The nanobody covered a patch of strands and loops on a Streptomyces protein of peptidase inhibitor family I36, a surface mixing exposed backbone with aromatic rings, prolines and charged side chains.

Target sequence: MGALSAGAGVAPPQAVAGPRLGDCAAGELCLWPDARFRGERREYALREVSIGSCKRLPGHAGAESFANRTGRPVTVYESAECAETREFHTHPSGSWTPEGAYRVRAFKVWER

Starting nanobody: DVQLVESGGGLVQAGGSLRLSCAASGFTKNIYYMYWGRQAPGKGREWVSGISWSSGRTAYASSVKGRFTISRDNAKNTLYLQMNNLKPEDTALYYCARLVFRGRYALVYWGQGTQVTVSS

Predicted starting complex, target first:
Amino acid sequence: MGALSAGAGVAPPQAVAGPRLGDCAAGELCLWPDARFRGERREYALREVSIGSCKRLPGHAGAESFANRTGRPVTVYESAECAETREFHTHPSGSWTPEGAYRVRAFKVWER
Amino acid sequence: DVQLVESGGGLVQAGGSLRLSCAASGFTKNIYYMYWGRQAPGKGREWVSGISWSSGRTAYASSVKGRFTISRDNAKNTLYLQMNNLKPEDTALYYCARLVFRGRYALVYWGQGTQVTVSS
């Protein structure tokens, strides 16, 4: 069984069924620990995060792929403290990043 | 400046195939990622498939895996989507996107789309 409970080809380690497409729902920011949307997906609904506040990802894994479907710009950070002394980039809503340039440890969601 | 032009859509019966193309003009280098998305009437936009420009690694939404194949021709700056075993639920406006980084921002350019209609 390994890290995948179902499916052939490229699939997440854990067979977690998504709504329609198994990926990322509208209104959410979704992050995966491995590139190409692999590994256990973490999702954050827009209402679960404060605008402009640093949200630290739990654990040490971070994220190497992500999808911003929140409706708002999202800045992802290499720093777990959203420090601008390490890498960071702002991604528009409706964007999918299959291979991040750095391991994401935190993010901020912006009003605009 | 940068334009993405999709083509290859049309009307097809269930079980059929189509091949979509997405040609980029005005910018031929430094593409980081390219994707296909689709939007059915009355539904939100969904991600279908993407390809890393440098590595060629691909990814697919679960609803199309095994039926659709994304590919690219770097020399022509063109992205393709081969769609096989089409189903009525694949009916949508299909559009491609290109992700580039400019400074601290990711920029996503979308095309106007090409309609795919699958009849039962």

Numbering is sequential along each chain, with no antibody scheme applied. Every structure and outcome here was computed, and nothing was measured.

At the start, the binder's CDR3 loop lay along target residues Phe88 to Pro92, CDR1 covered Trp96, Pro98 and Glu99, and CDR2 also met Glu99. Each round put one mutation into the parent, meaning the best design so far.

## Round 1: Gly103Glu

Gly103 in CDR3 grazed the target's His89. With glutamate there, binding was predicted to be far poorer. No reliable pose emerged, so it is only a guess that the loop lacked room for a side chain or needed glycine's flexibility.

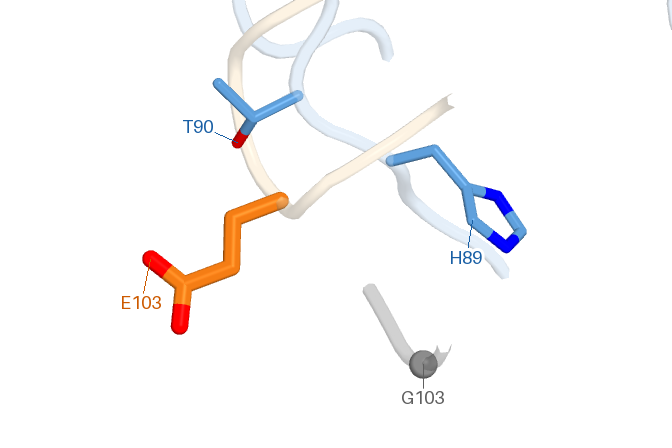
Gly103Glu overlaid on the parent's pose near target His89 and Thr90, with the old residue gray, the new orange and the target's blue. These views use one predicted model apiece and draw its polar contacts as dashes; only those that persist from model to model count as bonds in the text.

## Round 2: Val108Met

Val108 in CDR3 rested against target Pro92. With methionine substituted, modelled binding was roughly maintained. The pose shifted and the longer chain met target Ser95 instead, apparently an even trade, so the parent was kept.

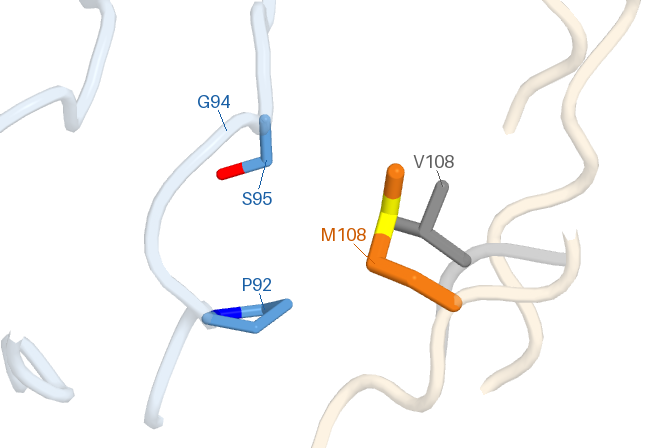
Val108Met beside target Pro92, Gly94 and Ser95.

## Round 3: Ser52Lys

Ser52 in CDR2 hydrogen-bonded to target Glu99. Under this mutation, predicted affinity went up sharply, and the variant became the parent. Lysine formed a salt bridge with Glu99, which probably outweighed the loss of the hydrogen bonds that binder Tyr33 and Ser55 had made to that residue.

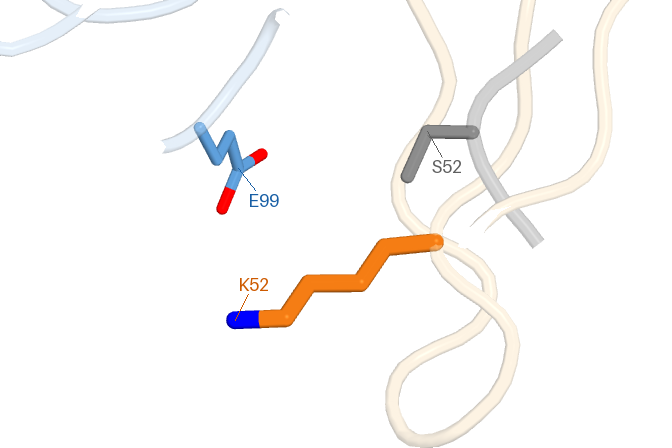
Ser52Lys beside target Glu99.

## Round 4: Arg102Thr

Arg102 in CDR3 had no lasting contact with the target. Computed affinity was about retained, and the parent stayed. Threonine found no partner either, suggesting that this side chain contributed little to the interface.

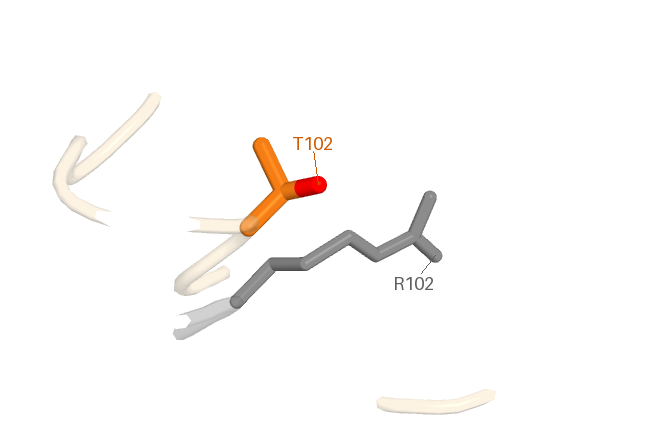
Arg102Thr, with no target residue close enough to draw.

## Round 5: Tyr35Arg

Tyr35 in CDR1 lay against target Trp96 and hydrogen-bonded to its backbone. The arginine variant was predicted to be a much worse binder than the parent. It could not be placed with confidence; presumably a flexible, charged chain was a poor substitute for a ring that supplied both packing and a hydroxyl.

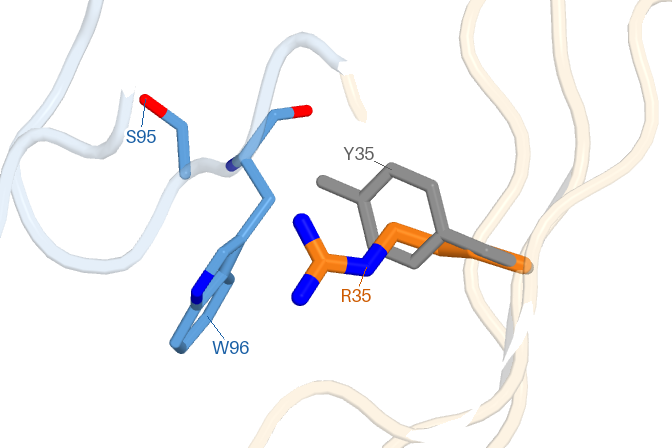
Tyr35Arg overlaid on the parent's pose near target Ser95 and Trp96.

## Round 6: Tyr32Val

Tyr32 in CDR1 hydrogen-bonded to the backbone of target Glu99. Once it became valine, binding was expected to be far poorer. Valine, probably too short to reach, made no stable contact, and the shifted binder lost packing between its Trp47 and target Pro98, despite some gains elsewhere.

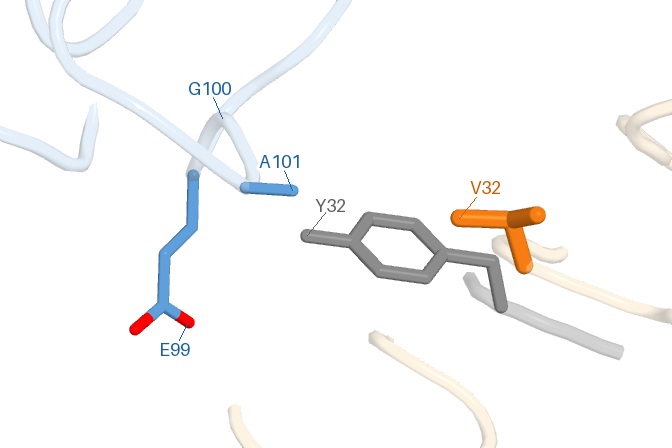
Tyr32Val near target Glu99, Gly100 and Ala101.

## Round 7: Ala106Val

Ala106 in CDR3 paired backbone to backbone with target Thr90 and touched His91. With valine in place, predicted binding was enhanced, and this variant became the parent. Valine kept both contacts and reached target Pro92, plausibly improving the nonpolar fit.

The pose also adjusted. Binder Lys52 traded its salt bridge for a hydrogen bond to the backbone of target Glu99, Tyr33 regained its bond there, and Tyr32 left that backbone to lie against target Thr97.

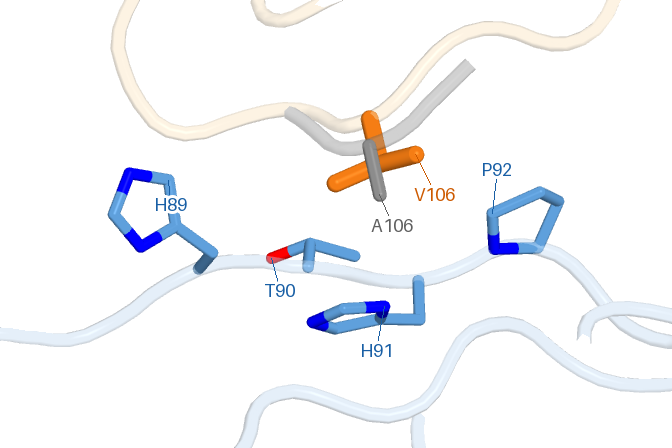
Ala106Val beside target His89, Thr90, His91 and Pro92.

## Round 8: Arg104Tyr

Arg104 in CDR3 formed a salt bridge with target Glu87, leaned on Phe88 and hydrogen-bonded to the backbones of Phe88 and Thr90. Under the mutation, modelled affinity dropped steeply. Tyrosine preserved the packing and the Thr90 bond, so the missing salt bridge and Phe88 hydrogen bond were the likely cost.

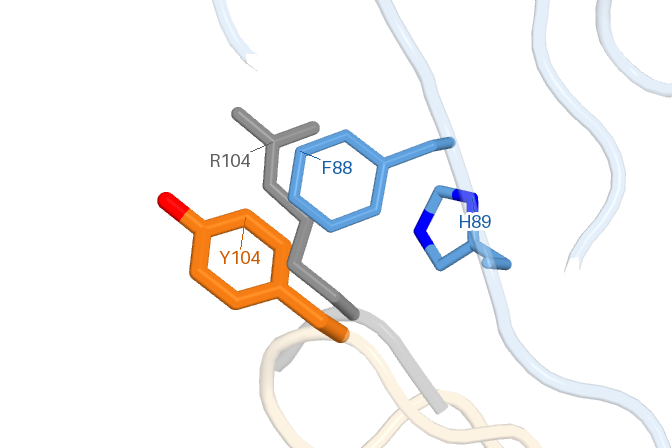
Arg104Tyr near target Phe88 and His89, with the parent overlaid on the new pose.

## Round 9: Leu99His

The binder's Leu99, in CDR3, only brushed target Ser95. Predicted affinity was greatly diminished versus the parent. Histidine lightly touched target Ser95, Trp96 and Thr97, while binder Tyr33, Tyr35 and Lys52 lost their hydrogen bonds to the target backbone. The polar ring may have pushed the binder out of register.

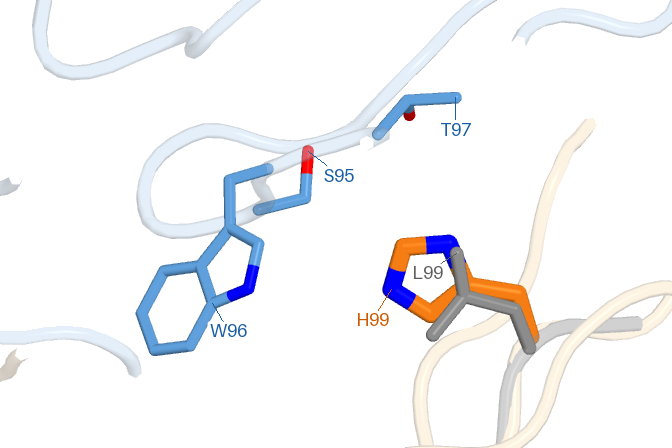
Leu99His near target Ser95, Trp96 and Thr97, with the parent overlaid.

## Round 10: Phe101Tyr

Phe101 in CDR3 sat against target His89. The tyrosine variant was computed to be a far worse binder. Its ring still met His89, though binder Tyr32 lost a hydrogen bond to the backbone of target Ala101. The contacts hardly explained so large a drop.

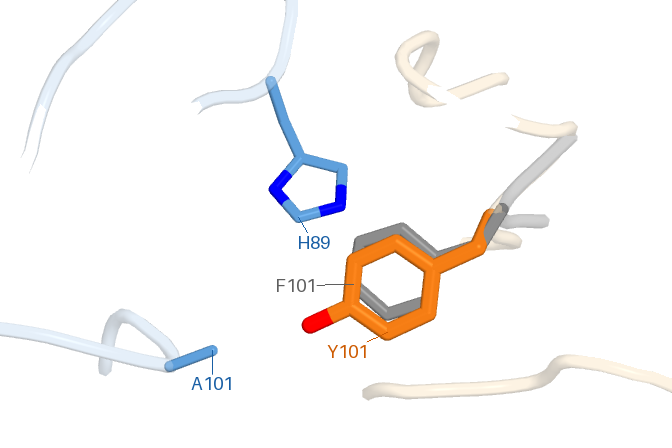
Phe101Tyr beside target His89 and Ala101.

## Round 11: Arg104Val

Binder Arg104 engaged target Glu87, Phe88 and Thr90. With valine there, binding was predicted to be much poorer. Like tyrosine, valine kept the packing and backbone pairing but lost the salt bridge and Phe88 hydrogen bond, again pointing to arginine's charged tip.

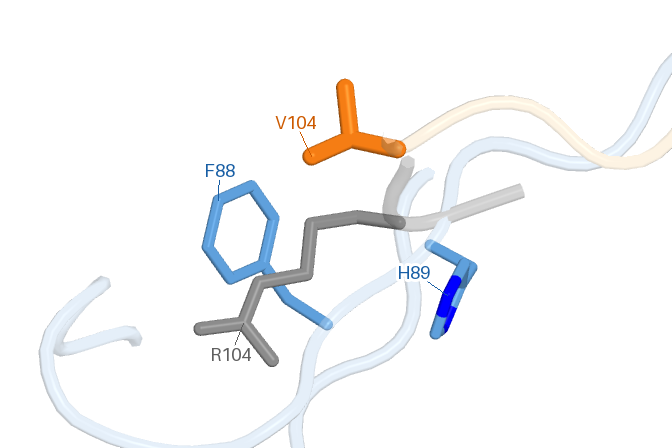
Arg104Val near target Phe88 and His89, with the parent overlaid.

## Round 12: Ala59Trp

Ala59 in CDR2 nestled against target Arg36 and Pro98. With tryptophan introduced, modelled binding was strongly reduced. The ring kept both contacts and added target Glu99, but binder Lys52 lost its hold on that glutamate, suggesting that the bulk displaced a more useful interaction.

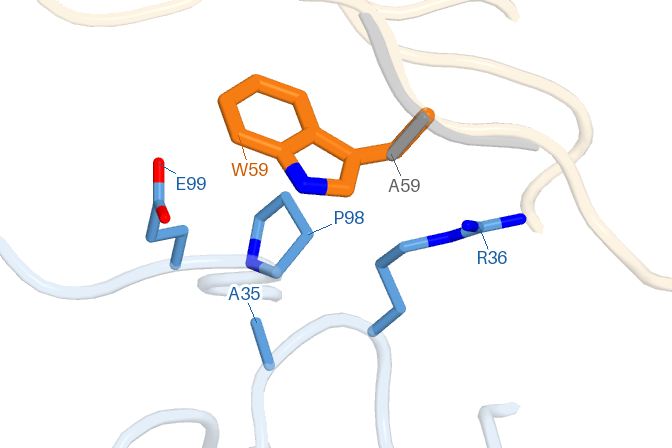
Ala59Trp near target Ala35, Arg36, Pro98 and Glu99, with the parent overlaid.

## Round 13: Lys52Leu

Binder Lys52 lay along target Glu99 and hydrogen-bonded to its backbone. Under the change to leucine, predicted affinity fell a long way. Leucine still packed against Glu99, but with neither a charge nor a side-chain donor it probably suited this acidic spot poorly.

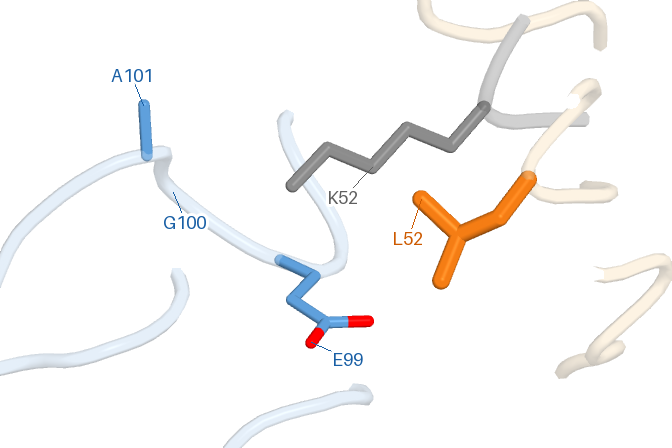
Lys52Leu beside target Glu99, Gly100 and Ala101.

## Round 14: Lys52His

The same lysine, a partner of target Glu99, next became histidine. Computed affinity was heavily diminished. Histidine scarcely reached Glu99, and binder Tyr33 and Tyr35 lost their bonds to the target backbone. Taken with serine and leucine, this suggested a need for both length and positive charge.

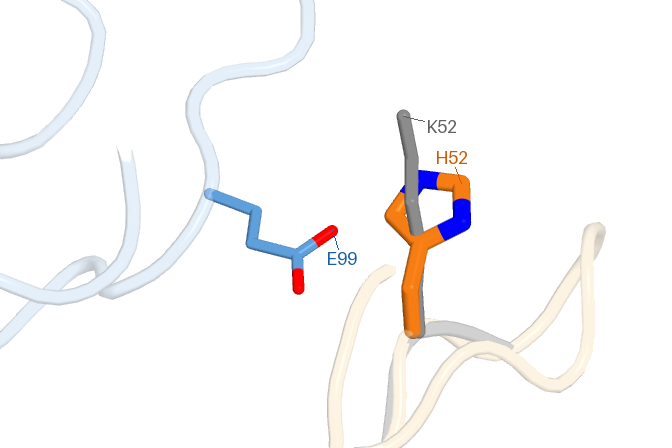
Lys52His near target Glu99, with the parent overlaid.

## Round 15: Thr58Tyr

Thr58 in CDR2 made glancing contact with target Arg36. The variant was expected to be a far worse binder than the parent. Tyrosine found no steady partner; binder Tyr32 gained contacts, but Trp47 left target Trp96, and Tyr33 and Lys52 lost their bonds to target Glu99. The harm was probably indirect.

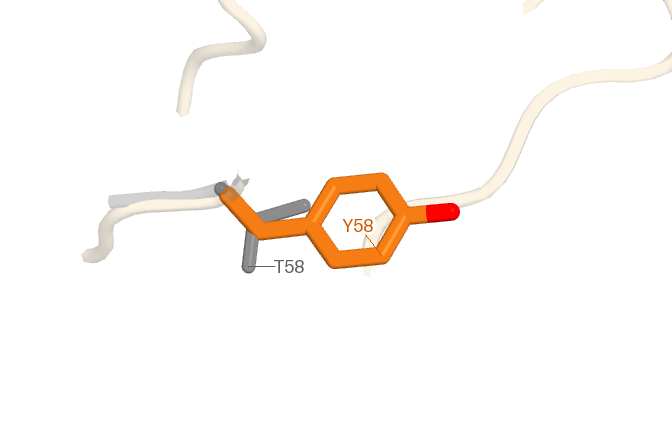
Thr58Tyr with the parent overlaid and no target residue near enough to draw.

## Round 16: Val106Ser

Binder Val106 paired with the backbone of target Thr90 and covered His91 and Pro92. Once it became serine, binding was predicted to be far poorer. Serine added a hydrogen bond to His91 but, like alanine, missed Pro92, implying that nonpolar contact mattered more here.

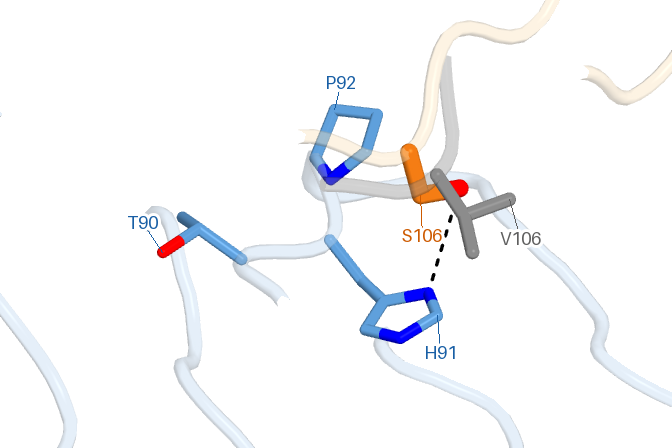
Val106Ser near target Thr90, His91 and Pro92, with the parent overlaid.

## Round 17: Gly103Ser

Binder Gly103 still skimmed target His89. With serine applied, modelled binding was greatly reduced. That light contact persisted, but binder Lys52 lost its bond to target Glu99, and Ala59 left target Pro98. Since glutamate also fared badly, the loop may have needed a backbone shape that favors glycine.

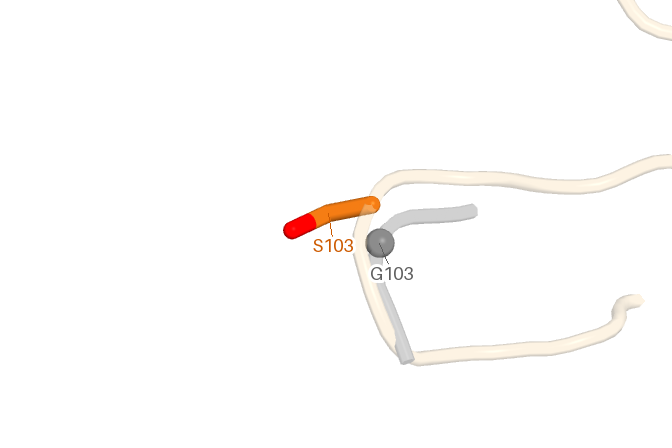
Gly103Ser with the parent overlaid and no target residue in drawing range.

## Round 18: Tyr105Leu

Tyr105 in CDR3 rested on target Thr90. Under this mutation, computed affinity went down sharply. Leucine also touched Thr90, but the same binder Lys52 and Ala59 contacts disappeared as in the previous round. The ring perhaps steadied the pose, though the local contacts gave no explanation.

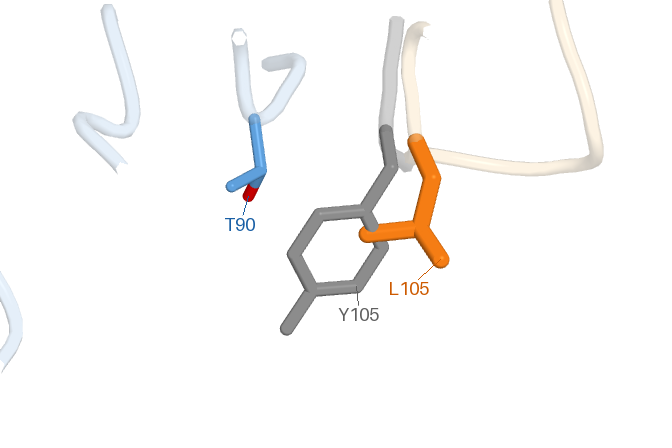
Tyr105Leu near target Thr90, with the parent overlaid.

## Round 19: Asn30Ser

Asn30 in CDR1 had no persistent target contact. Predicted affinity was diminished versus the parent. Serine made no steady contact either, and binder Lys52 lost its hydrogen bond to target Glu99 as the pose moved, but the cause remained unclear.

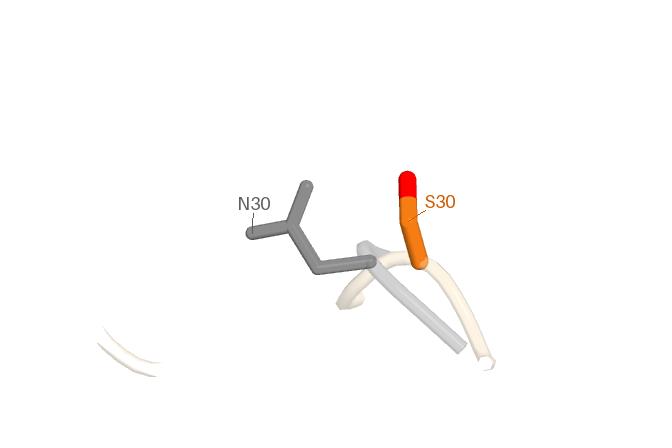
Asn30Ser with the parent overlaid and no target residue close enough to show.

## The resulting design and what the target wants

The best design came from round 7 and carried Ser52Lys and Ala106Val. It had a confidently modelled interface and was predicted to bind far better than the start.

Final sequence: DVQLVESGGGLVQAGGSLRLSCAASGFTKNIYYMYWGRQAPGKGREWVSGIKWSSGRTAYASSVKGRFTISRDNAKNTLYLQMNNLKPEDTALYYCARLVFRGRYVLVYWGQGTQVTVSS

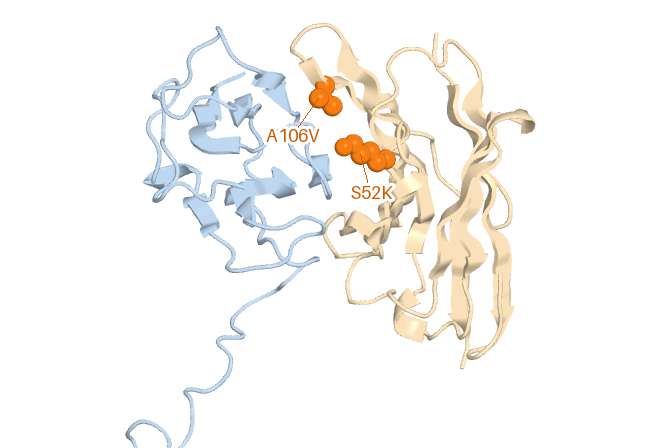
The final complex, with the target pale blue, the binder pale orange and the mutated side chains as orange spheres.

Along target Glu87 to Pro92, the predictions favored a CDR3 paired with the backbone of Thr90, with arginine at binder position 104 to reach the glutamate and a small, branched, nonpolar side chain at 106 to meet the proline. They also preferred keeping binder Phe101, Gly103 and Tyr105.

Around target Trp96 to Ala101, they favored tyrosines at binder positions 32 and 35, which combined packing with hydrogen bonds to the target backbone, and a long, positive lysine at 52 beside target Glu99. Binder Tyr33, Trp47 and Arg57 also contributed contacts but were never varied.

The predictions argued against extra bulk at binder positions 58 and 59, histidine at 99, and serine at 30 or 106. Only 102 and 108 took a substitution with little effect. A new contact was usually a poor bargain when the binder had to give up existing bonds to the target backbone.